# Nanobody variants against a TNase-like domain

The target is the TNase-like domain of Staphylococcal nuclease domain-containing protein 1 from Drosophila melanogaster.

Target sequence: NPVKAIIEHVRDGSTVRAFLLPDFHYITLMISGIRCPGVKLDADGKPDLSVKVPFADEARYYVETRLLQRDVEIRLESVNNSNFIGTILYPKGNIAESLLREGLAKCVDWSMAVMKTGTDKLRAAERFAKEKRLRQWQD

Starting nanobody (VHH), numbered sequentially rather than by an antibody scheme: EVQLLESGGGEVQPGGSLRLSCAASGFTLSSYFMHWYRQAPGKQREWVSTIQTNGNKAYAESVKGRFTISRDNAKNTLYLQMSSLRAEDTAVYYCARPDDDDFGIDVWGQGTLVTVKP

In silico complex, binder last:
Amino acid sequence: NPVKAIIEHVRDGSTVRAFLLPDFHYITLMISGIRCPGVKLDADGKPDLSVKVPFADEARYYVETRLLQRDVEIRLESVNNSNFIGTILYPKGNIAESLLREGLAKCVDWSMAVMKTGTDKLRAAERFAKEKRLRQWQD
Amino acid sequence: EVQLLESGGGEVQPGGSLRLSCAASGFTLSSYFMHWYRQAPGKQREWVSTIQTNGNKAYAESVKGRFTISRDNAKNTLYLQMSSLRAEDTAVYYCARPDDDDFGIDVWGQGTLVTVKP
Repeated sequence: NPVKAIIEHVRDGSTVRAFLLPDFHYITLMISGIRCPGVKLDADGKPDLSVKVPFADEARYYVETRLLQRDVEIRLESVNNSNFIGTILYPKGNIAESLLREGLAKCVDWSMAVMKTGTDKLRAAERFAKEKRLRQWQD
Repeated sequence: EVQLLESGGGEVQPGGSLRLSCAASGFTLSSYFMHWYRQAPGKQREWVSTIQTNGNKAYAESVKGRFTISRDNAKNTLYLQMSSLRAEDTAVYYCARPDDDDFGIDVWGQGTLVTVKP
């Protein structure tokens, strides 16, 4: 079952930190099935502003404006070295589908293959962005 | 230092079998999703199989039913059992560990060549 959570920090479009409710357990969550362009970090763990990754800031902003400090539901699906992997559900559905449809994320084959459900919608959203040549699909 | 070392490649007839091994050092293999990838001459490296931390397994459609990924946690070793091999399976096979906070690949092995001869 999905659990209620509050998104506390958005690291990039596909990685967030959240409090799981009601116990406020703090986790790092990677969003199942997708990968957004990431912000490169320096040795101190802060954004390295000398490296620009196309659409990375836009993907992060997209997630921040929709999820940051809001109540969402998270389906926890798996763990990789203490970081959780799962699905974030917000009023418009699965944030991963939204990111894919905007061209702000790409499907990750192995992650899609381990998901139990919802992969058809993710592939369709990615196809939509490709056909419209949105953002990461411009060329 | 984190390292992955593949072995077990070689020449095999169509329909034959091989077992690939990937010895991991410098980290606990069972704490990570682990992958096999392959790269045929002149082609891009492609995903073959994944074993999750909980032991659940996934396969590319092209190898489903013929390849089996597994691991031995006591030996810190990843395996790929390949059967019913075909000419299109000829490739250098790599084991890979993902980044722990990004779905990219952090560590690649050196690769082991599998050749399926007519």

All structures and outcomes here are computational predictions of the binding interface, not measurements.

Candidate 1. Predicted binding strength for D100F seems level with the starting design, which remains the reference, the best design so far. In CDR3, Asp100 hydrogen-bonds to target Asn81 and, through its backbone, to Asn83, whereas Phe100 rests against target Asn80 and Asn83. CDR1 lets go of target Asn81 while new hydrogen bonds form to Ser78 and Asn80, so gains and losses may cancel.

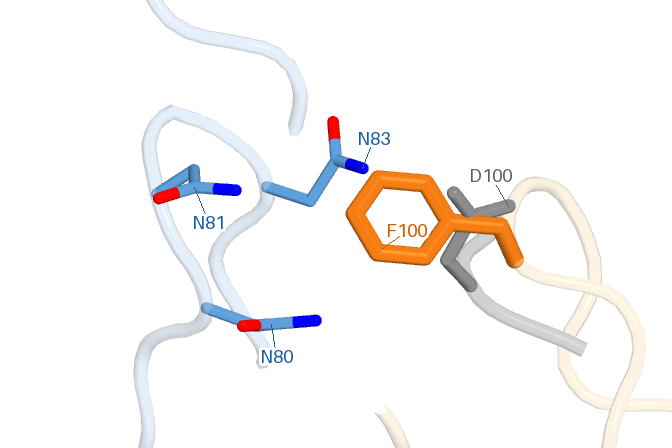
D100F beside target Asn80, Asn81 and Asn83, with the old side chain gray, the new one orange and target residues blue. Here and below, any dashes link polar atoms that lie close in one sampled model; the description keeps to bonds found in a majority of the models.

Candidate 2. Summary for Q52E: a large predicted setback. Gln52 in CDR2 lies against target Val114, and with Glu52 the nanobody cannot be placed reliably. A charge beside a hydrophobic side chain may be costly, but there are no dependable new contacts to confirm this.

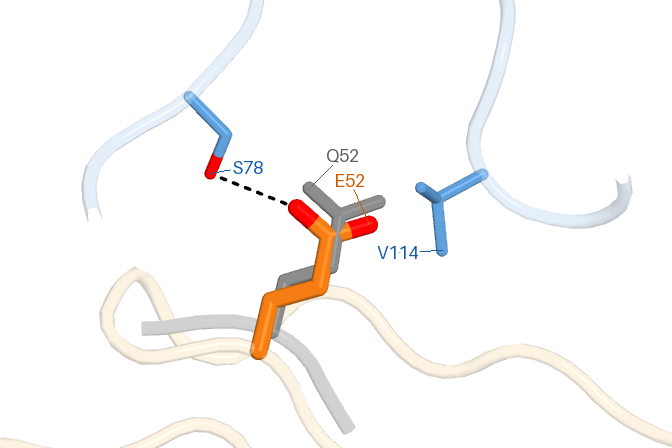
Q52E with target Ser78 and Val114.

Candidate 3. With F33W/H35I/T53H included, the binder is expected to underperform the reference. Trp33 keeps the phenylalanine's contacts with target Ser78, Asn80, Ile85 and Trp110, reaches Val114, and hydrogen-bonds to Ser78 and the Val79 backbone. Binder Ile35 still meets target Trp110, and His53 retains the threonine's bond to the target Val79 backbone. The richer contacts do not explain the decline, and no single swap can be blamed.

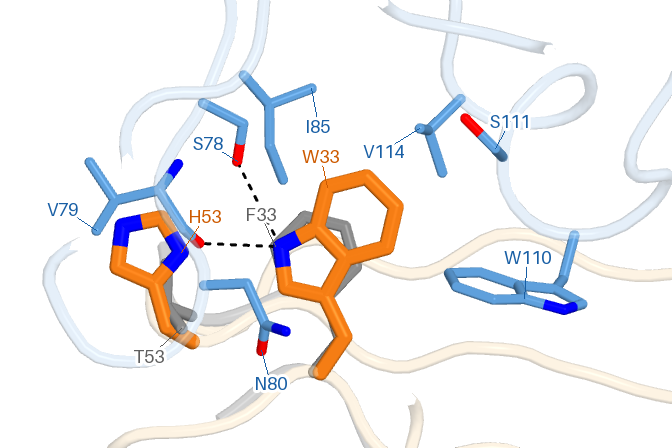
F33W and T53H among target Ser78, Val79, Asn80, Ile85, Trp110 and Val114.

Candidate 4. Modelled binding for D102S is on a par with the reference. Asp102 in CDR3 forms a salt bridge with target Arg35, while serine only grazes Arg35 and Met30. The bridge apparently adds little, perhaps because pairing the charges scarcely repays the cost of taking them out of water.

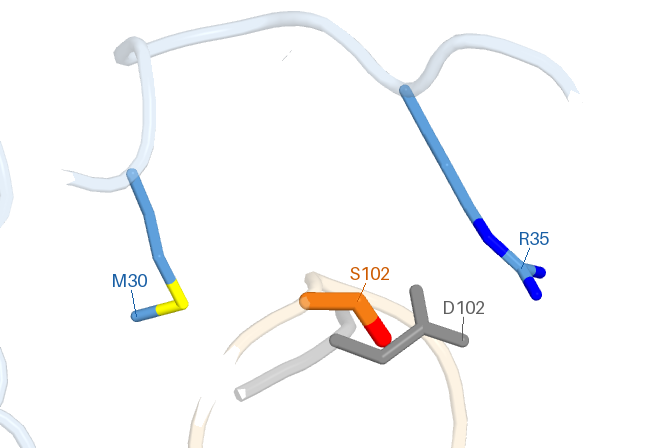
D102S near target Met30 and Arg35.

Candidate 5. For F33W/D102E, the prediction is a large setback. Glu102 preserves the salt bridge to target Arg35, and Trp33 extends onto target Val79 and Val114. However, the backbone bond from position 33 to target Asn80 disappears, and binder Ser31 and Tyr32 release target Asn81. Both candidates containing Trp33 fare poorly, suggesting that the larger ring fits badly, though neither tests it alone.

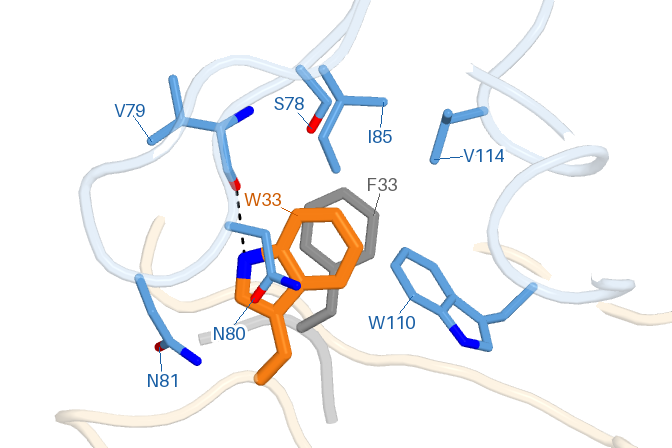
F33W with target Ser78 through Asn81, Ile85, Trp110 and Val114.

Candidate 6. With F103N in place, the binder is predicted to outbind the reference. Phe103 in CDR3 lies among target Met30, Ile85, Val108, Trp110 and Ser111. Asn103 stays against Val108 and Trp110, bonds to Trp110 through its own backbone, and adds hydrogen bonds to the backbone of target Ile31 and Ile34. A small amide probably satisfies polar groups that a phenyl ring cannot. This candidate becomes the reference.

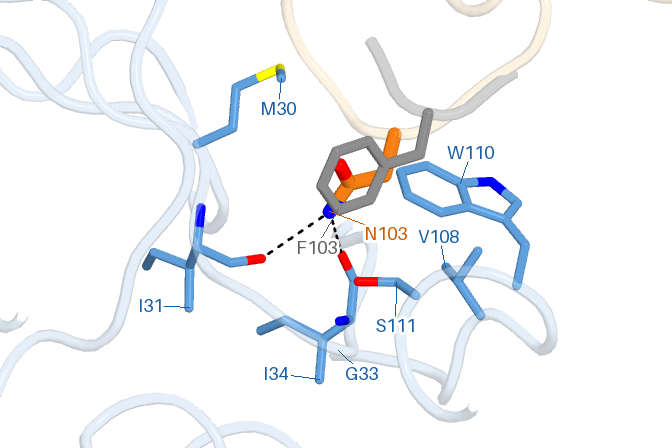
F103N among target Met30, Ile31, Ile34, Val108 and Trp110.

Candidate 7. Computed binding strength for D101N/D102T seems level with the reference, so neither swap is kept. Asn101 replaces the salt bridge to target Arg11 with a hydrogen bond and keeps its backbone bond to target Thr15. Thr102 gives up the bridge to target Arg35 and makes only faint contact. Neither negative charge appears essential.

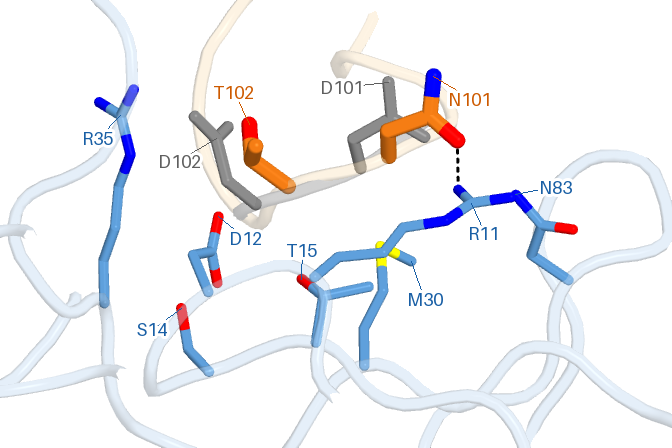
D101N/D102T near target Arg11, Asp12, Thr15, Met30 and Arg35.

Candidate 8. Summary for T53V: a predicted setback. Thr53 in CDR2 hydrogen-bonds to the backbone of target Val79, in a strand, while valine merely brushes Val79 and Asn80. The two side chains are similar in size, so the missing hydroxyl is the likely cause. Binder Asp101 also comes close to the like-charged target Asp12, which may add to the cost.

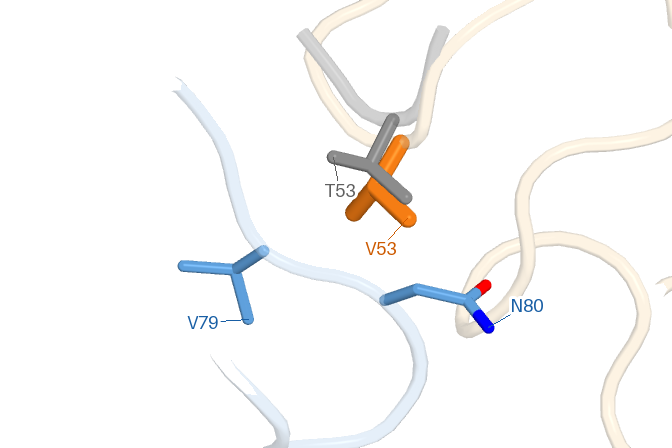
T53V beside target Val79 and Asn80.

Candidate 9. Carrying D100L/D102W/D106Y, the binder is expected to fall short of the reference. Leu100 loses the backbone bond to target Asn83. Trp102 trades the salt bridge with target Arg35 for packing against Met30, Asn80, Asn83, Ile85 and Trp110, and Tyr106 gains a hydrogen bond to target Trp110. The nanobody shifts and CDR1 loses its hydrogen bonds to target Asn81, so the added bulk may disturb more than it supplies.

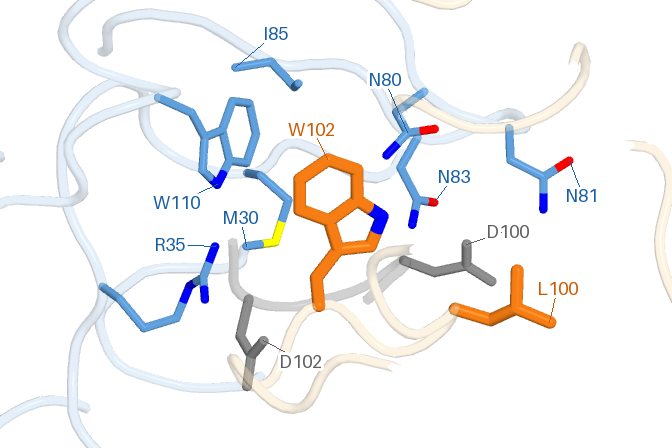
D100L and D102W with target Met30, Arg35, Asn80, Asn83, Ile85 and Trp110.

Candidate 10. Predicted binding for Y32Q/N103I/G104E is far weaker than for the reference. Gln32 loses the tyrosine's hydrogen bond and packing with target Asn81. Ile103 touches target Met30, Arg35, Val108 and Trp110, but its side chain cannot bond to the Ile31 and Ile34 backbone. Glu104 only skims target Arg35 and Lys40, forming no salt bridge. The lost hydrogen bonds are a plausible cause, although each swap's share is unknown.

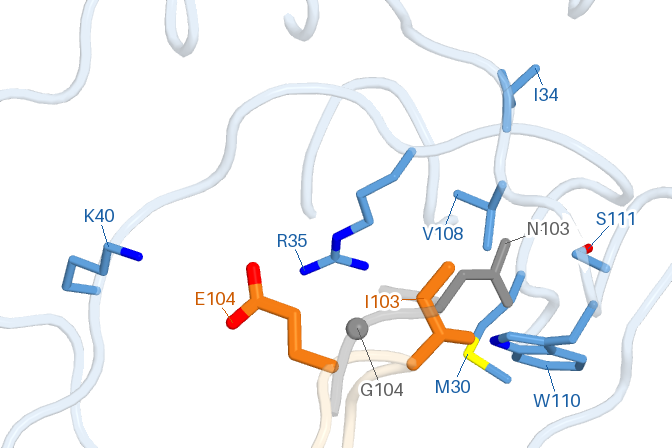
N103I and G104E near target Met30, Ile34, Arg35, Lys40, Val108 and Trp110.

Candidate 11. For P98Y/D100F, the prediction is an improvement. Pro98 hardly reaches the target, whereas Tyr98 lies against target Trp110. Phe100 exchanges a backbone bond to target Asn83 for packing across Met30, Asn80, Asn83 and Ile85. The nanobody settles differently, releasing target Asn81 and bringing binder Asn103 to target Thr15 and Met30. Since D100F alone is neutral in the starting design, the gain may come from Tyr98 or from the rings working together alongside Asn103. Both swaps enter the reference.

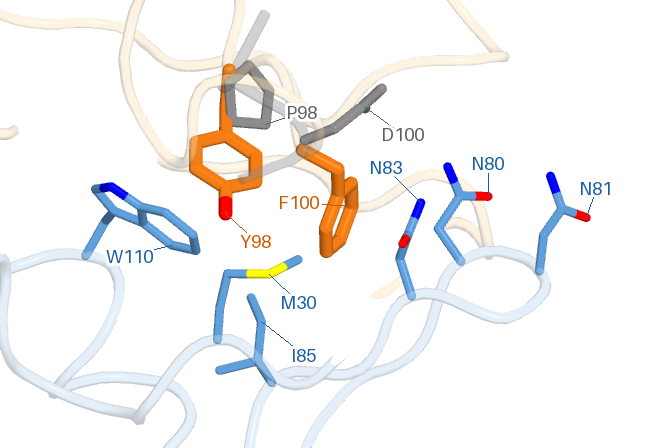
P98Y/D100F with target Met30, Asn80, Asn83, Ile85 and Trp110.

Candidate 12. With D101G included, the binder is expected to track the reference closely. Asp101 now has only a glancing contact with target Arg11, and glycine has an equally faint one with target Leu41. CDR1 regains target Asn81 while contacts with Ser78 and Asn80 are lost, apparently an even trade. The reference is unchanged.

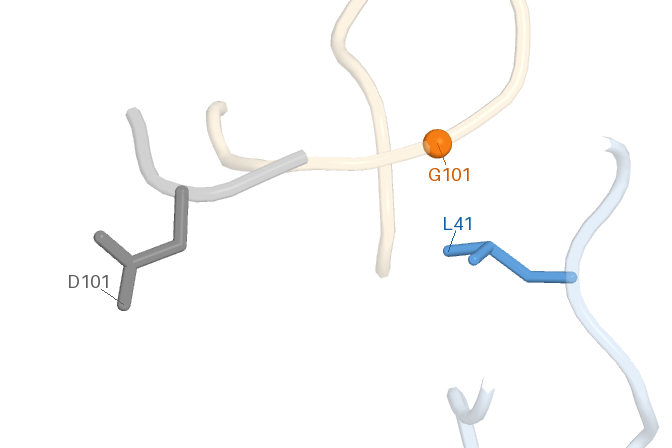
D101G near target Leu41, with the old binder overlaid on the new pose.

Candidate 13. Modelled binding strength for Y98R is far lower than for the reference. Arg98 still lies against target Trp110, but it brings a positive charge close to target Arg35. The nanobody moves, losing contacts with target Ser78 and Ala113. Charge repulsion is a likely cause, possibly compounded by removal of the aromatic ring.

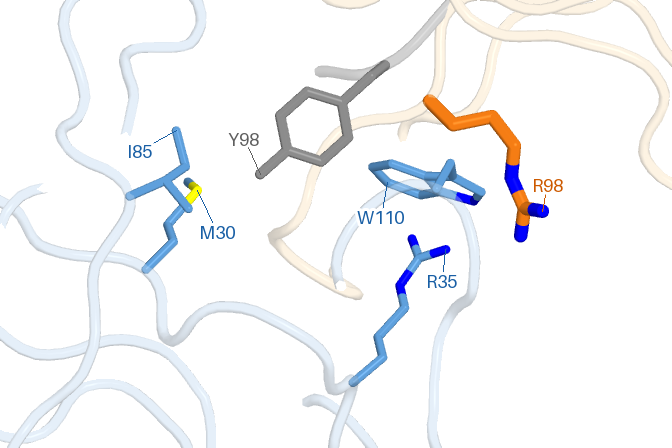
Y98R among target Met30, Arg35, Ile85 and Trp110.

Candidate 14. Summary for K57T/G104D: a neutral change in the prediction, and not carried forward. Position 57 has no lasting target contact with either side chain. Asp104 gains a salt bridge to target Arg35 that glycine cannot make, but binder Asn103 stops packing against that arginine. Once again, a charge pair with Arg35 seems to bring little net benefit.

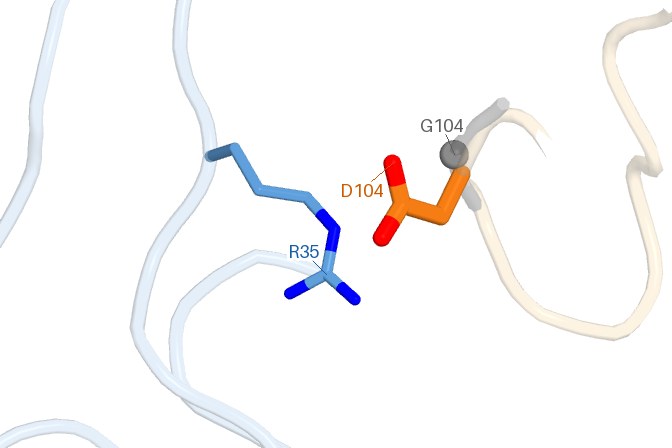
G104D beside target Arg35.

Candidate 15. With A58N/D102I/N103Y, the binder is predicted to trail the reference slightly. Asn58, like alanine, makes only marginal contact near target Ala113. Ile102 meets target Leu41 but loses the backbone bond to Arg35. Tyr103 reaches target Arg11 with a hydrogen bond while giving up the asparagine's bonds to Thr15 and Arg35. The new contacts may not quite replace the old ones.

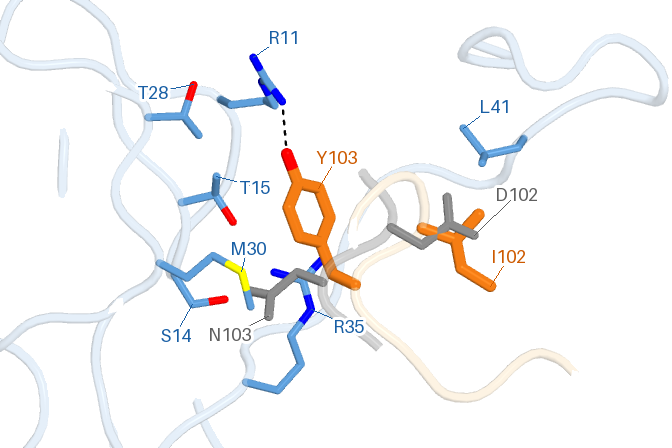
D102I and N103Y with target Arg11, Thr15, Met30, Arg35 and Leu41.

Candidate 16. Computed binding for T50I/N103Q seems weaker than for the reference. Ile50 sits against target Trp110, which threonine only grazes. Gln103 hydrogen-bonds to target Thr15 and Arg35, but the backbone bonds from binder positions 102 and 103 to Arg35 are gone. The longer amide may displace the loop, although an effect of Ile50 cannot be excluded.

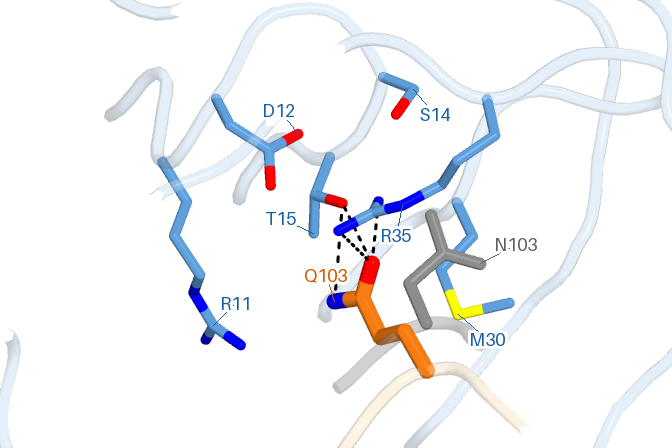
N103Q near target Arg11, Thr15, Met30 and Arg35.

Candidate 17. For F100V, the prediction is a setback. Val100 retains contact with target Met30, Asn80 and Asn83 but does not reach Ile85, and binder Asp102 loses its backbone bond to target Arg35. The phenyl ring's reach across the hydrophobic Met30 and Ile85 probably matters in this pose.

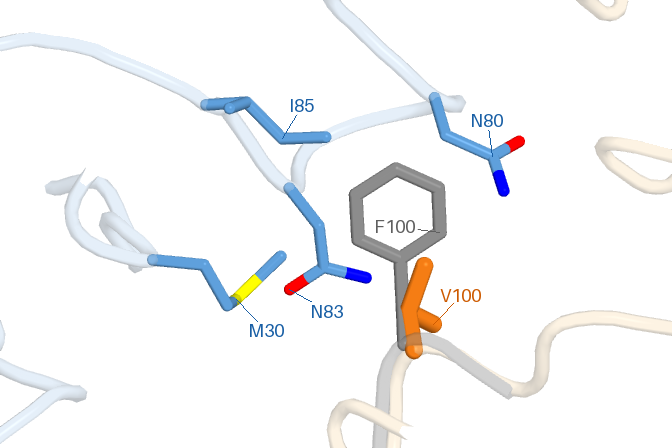
F100V with target Met30, Asn80, Asn83 and Ile85.

Candidate 18. As long as Q52E/D102I/N103Y is included, the binder is expected to underperform the reference. Glu52 keeps the glutamine's hydrogen bond to target Ser78. Ile102 and Tyr103 behave as in candidate 15, reaching target Leu41 and Arg11 while losing bonds to Thr15 and Arg35. The clearer decline here fits a penalty for charge at position 52, as in candidate 2, though this candidate also lacks A58N.

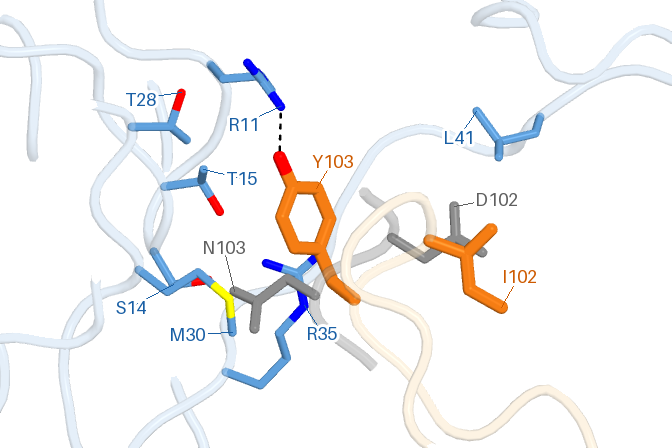
D102I and N103Y among target Arg11, Ser14, Thr15, Met30, Arg35 and Leu41.

Candidate 19. Predicted binding strength for A58N/D101G/D102I seems slightly higher than for the reference. Gly101 forms a backbone hydrogen bond to target Arg11, which Asp101 hardly touches. Ile102 preserves the backbone bond to target Arg35, and Asn58 stays at the fringe of target Ala113 and Val114. Glycine's flexibility may help the loop settle, but D101G alone is neutral, so the small gain belongs to the combination. All three swaps are kept.

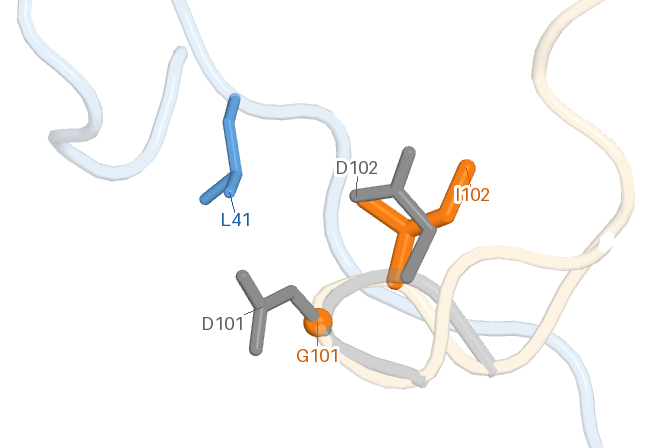
D101G and D102I near target Leu41.

The best design overall is candidate 19, which carries A58N/P98Y/D100F/D101G/D102I/F103N. It is predicted to bind far better than the starting design, and its interface is modelled with confidence.

Final sequence: EVQLLESGGGEVQPGGSLRLSCAASGFTLSSYFMHWYRQAPGKQREWVSTIQTNGNKNYAESVKGRFTISRDNAKNTLYLQMSSLRAEDTAVYYCARYDFGINGIDVWGQGTLVTVKP

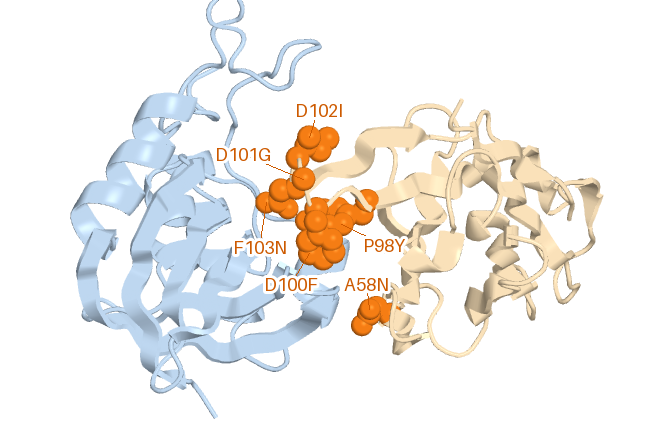
The final complex, with the target pale blue, the binder pale orange and side chains that differ from the start as orange spheres.

Against this target, the predictions favor aromatic packing bordered by neutral hydrogen-bonding groups. Target Trp110, in a helix, is surrounded by binder Phe33, His35, Trp47 and Tyr98, while binder Phe100 spans target Met30 and Ile85 where valine falls short. Along the target strand from Ser78 to Asn80, the preferred partners are an uncharged glutamine at binder position 52 and the threonine hydroxyl at 53. Position 103 does best with asparagine, which in the final pose bonds to target Thr15 and, through its backbone, to Arg35. Binder positions 101 and 102 work through their backbones and need no acidic side chain.

The predictions disfavor a positive charge at binder position 98 near target Arg35, a negative charge at 52, and loss of the hydroxyl at 53. Tryptophan at 33 and isoleucine, glutamine or tyrosine at 103 also look unfavorable, though these appear only alongside other swaps. Salt bridges to target Arg35 seem to add little, and extra contacts alone are no assurance of stronger predicted binding.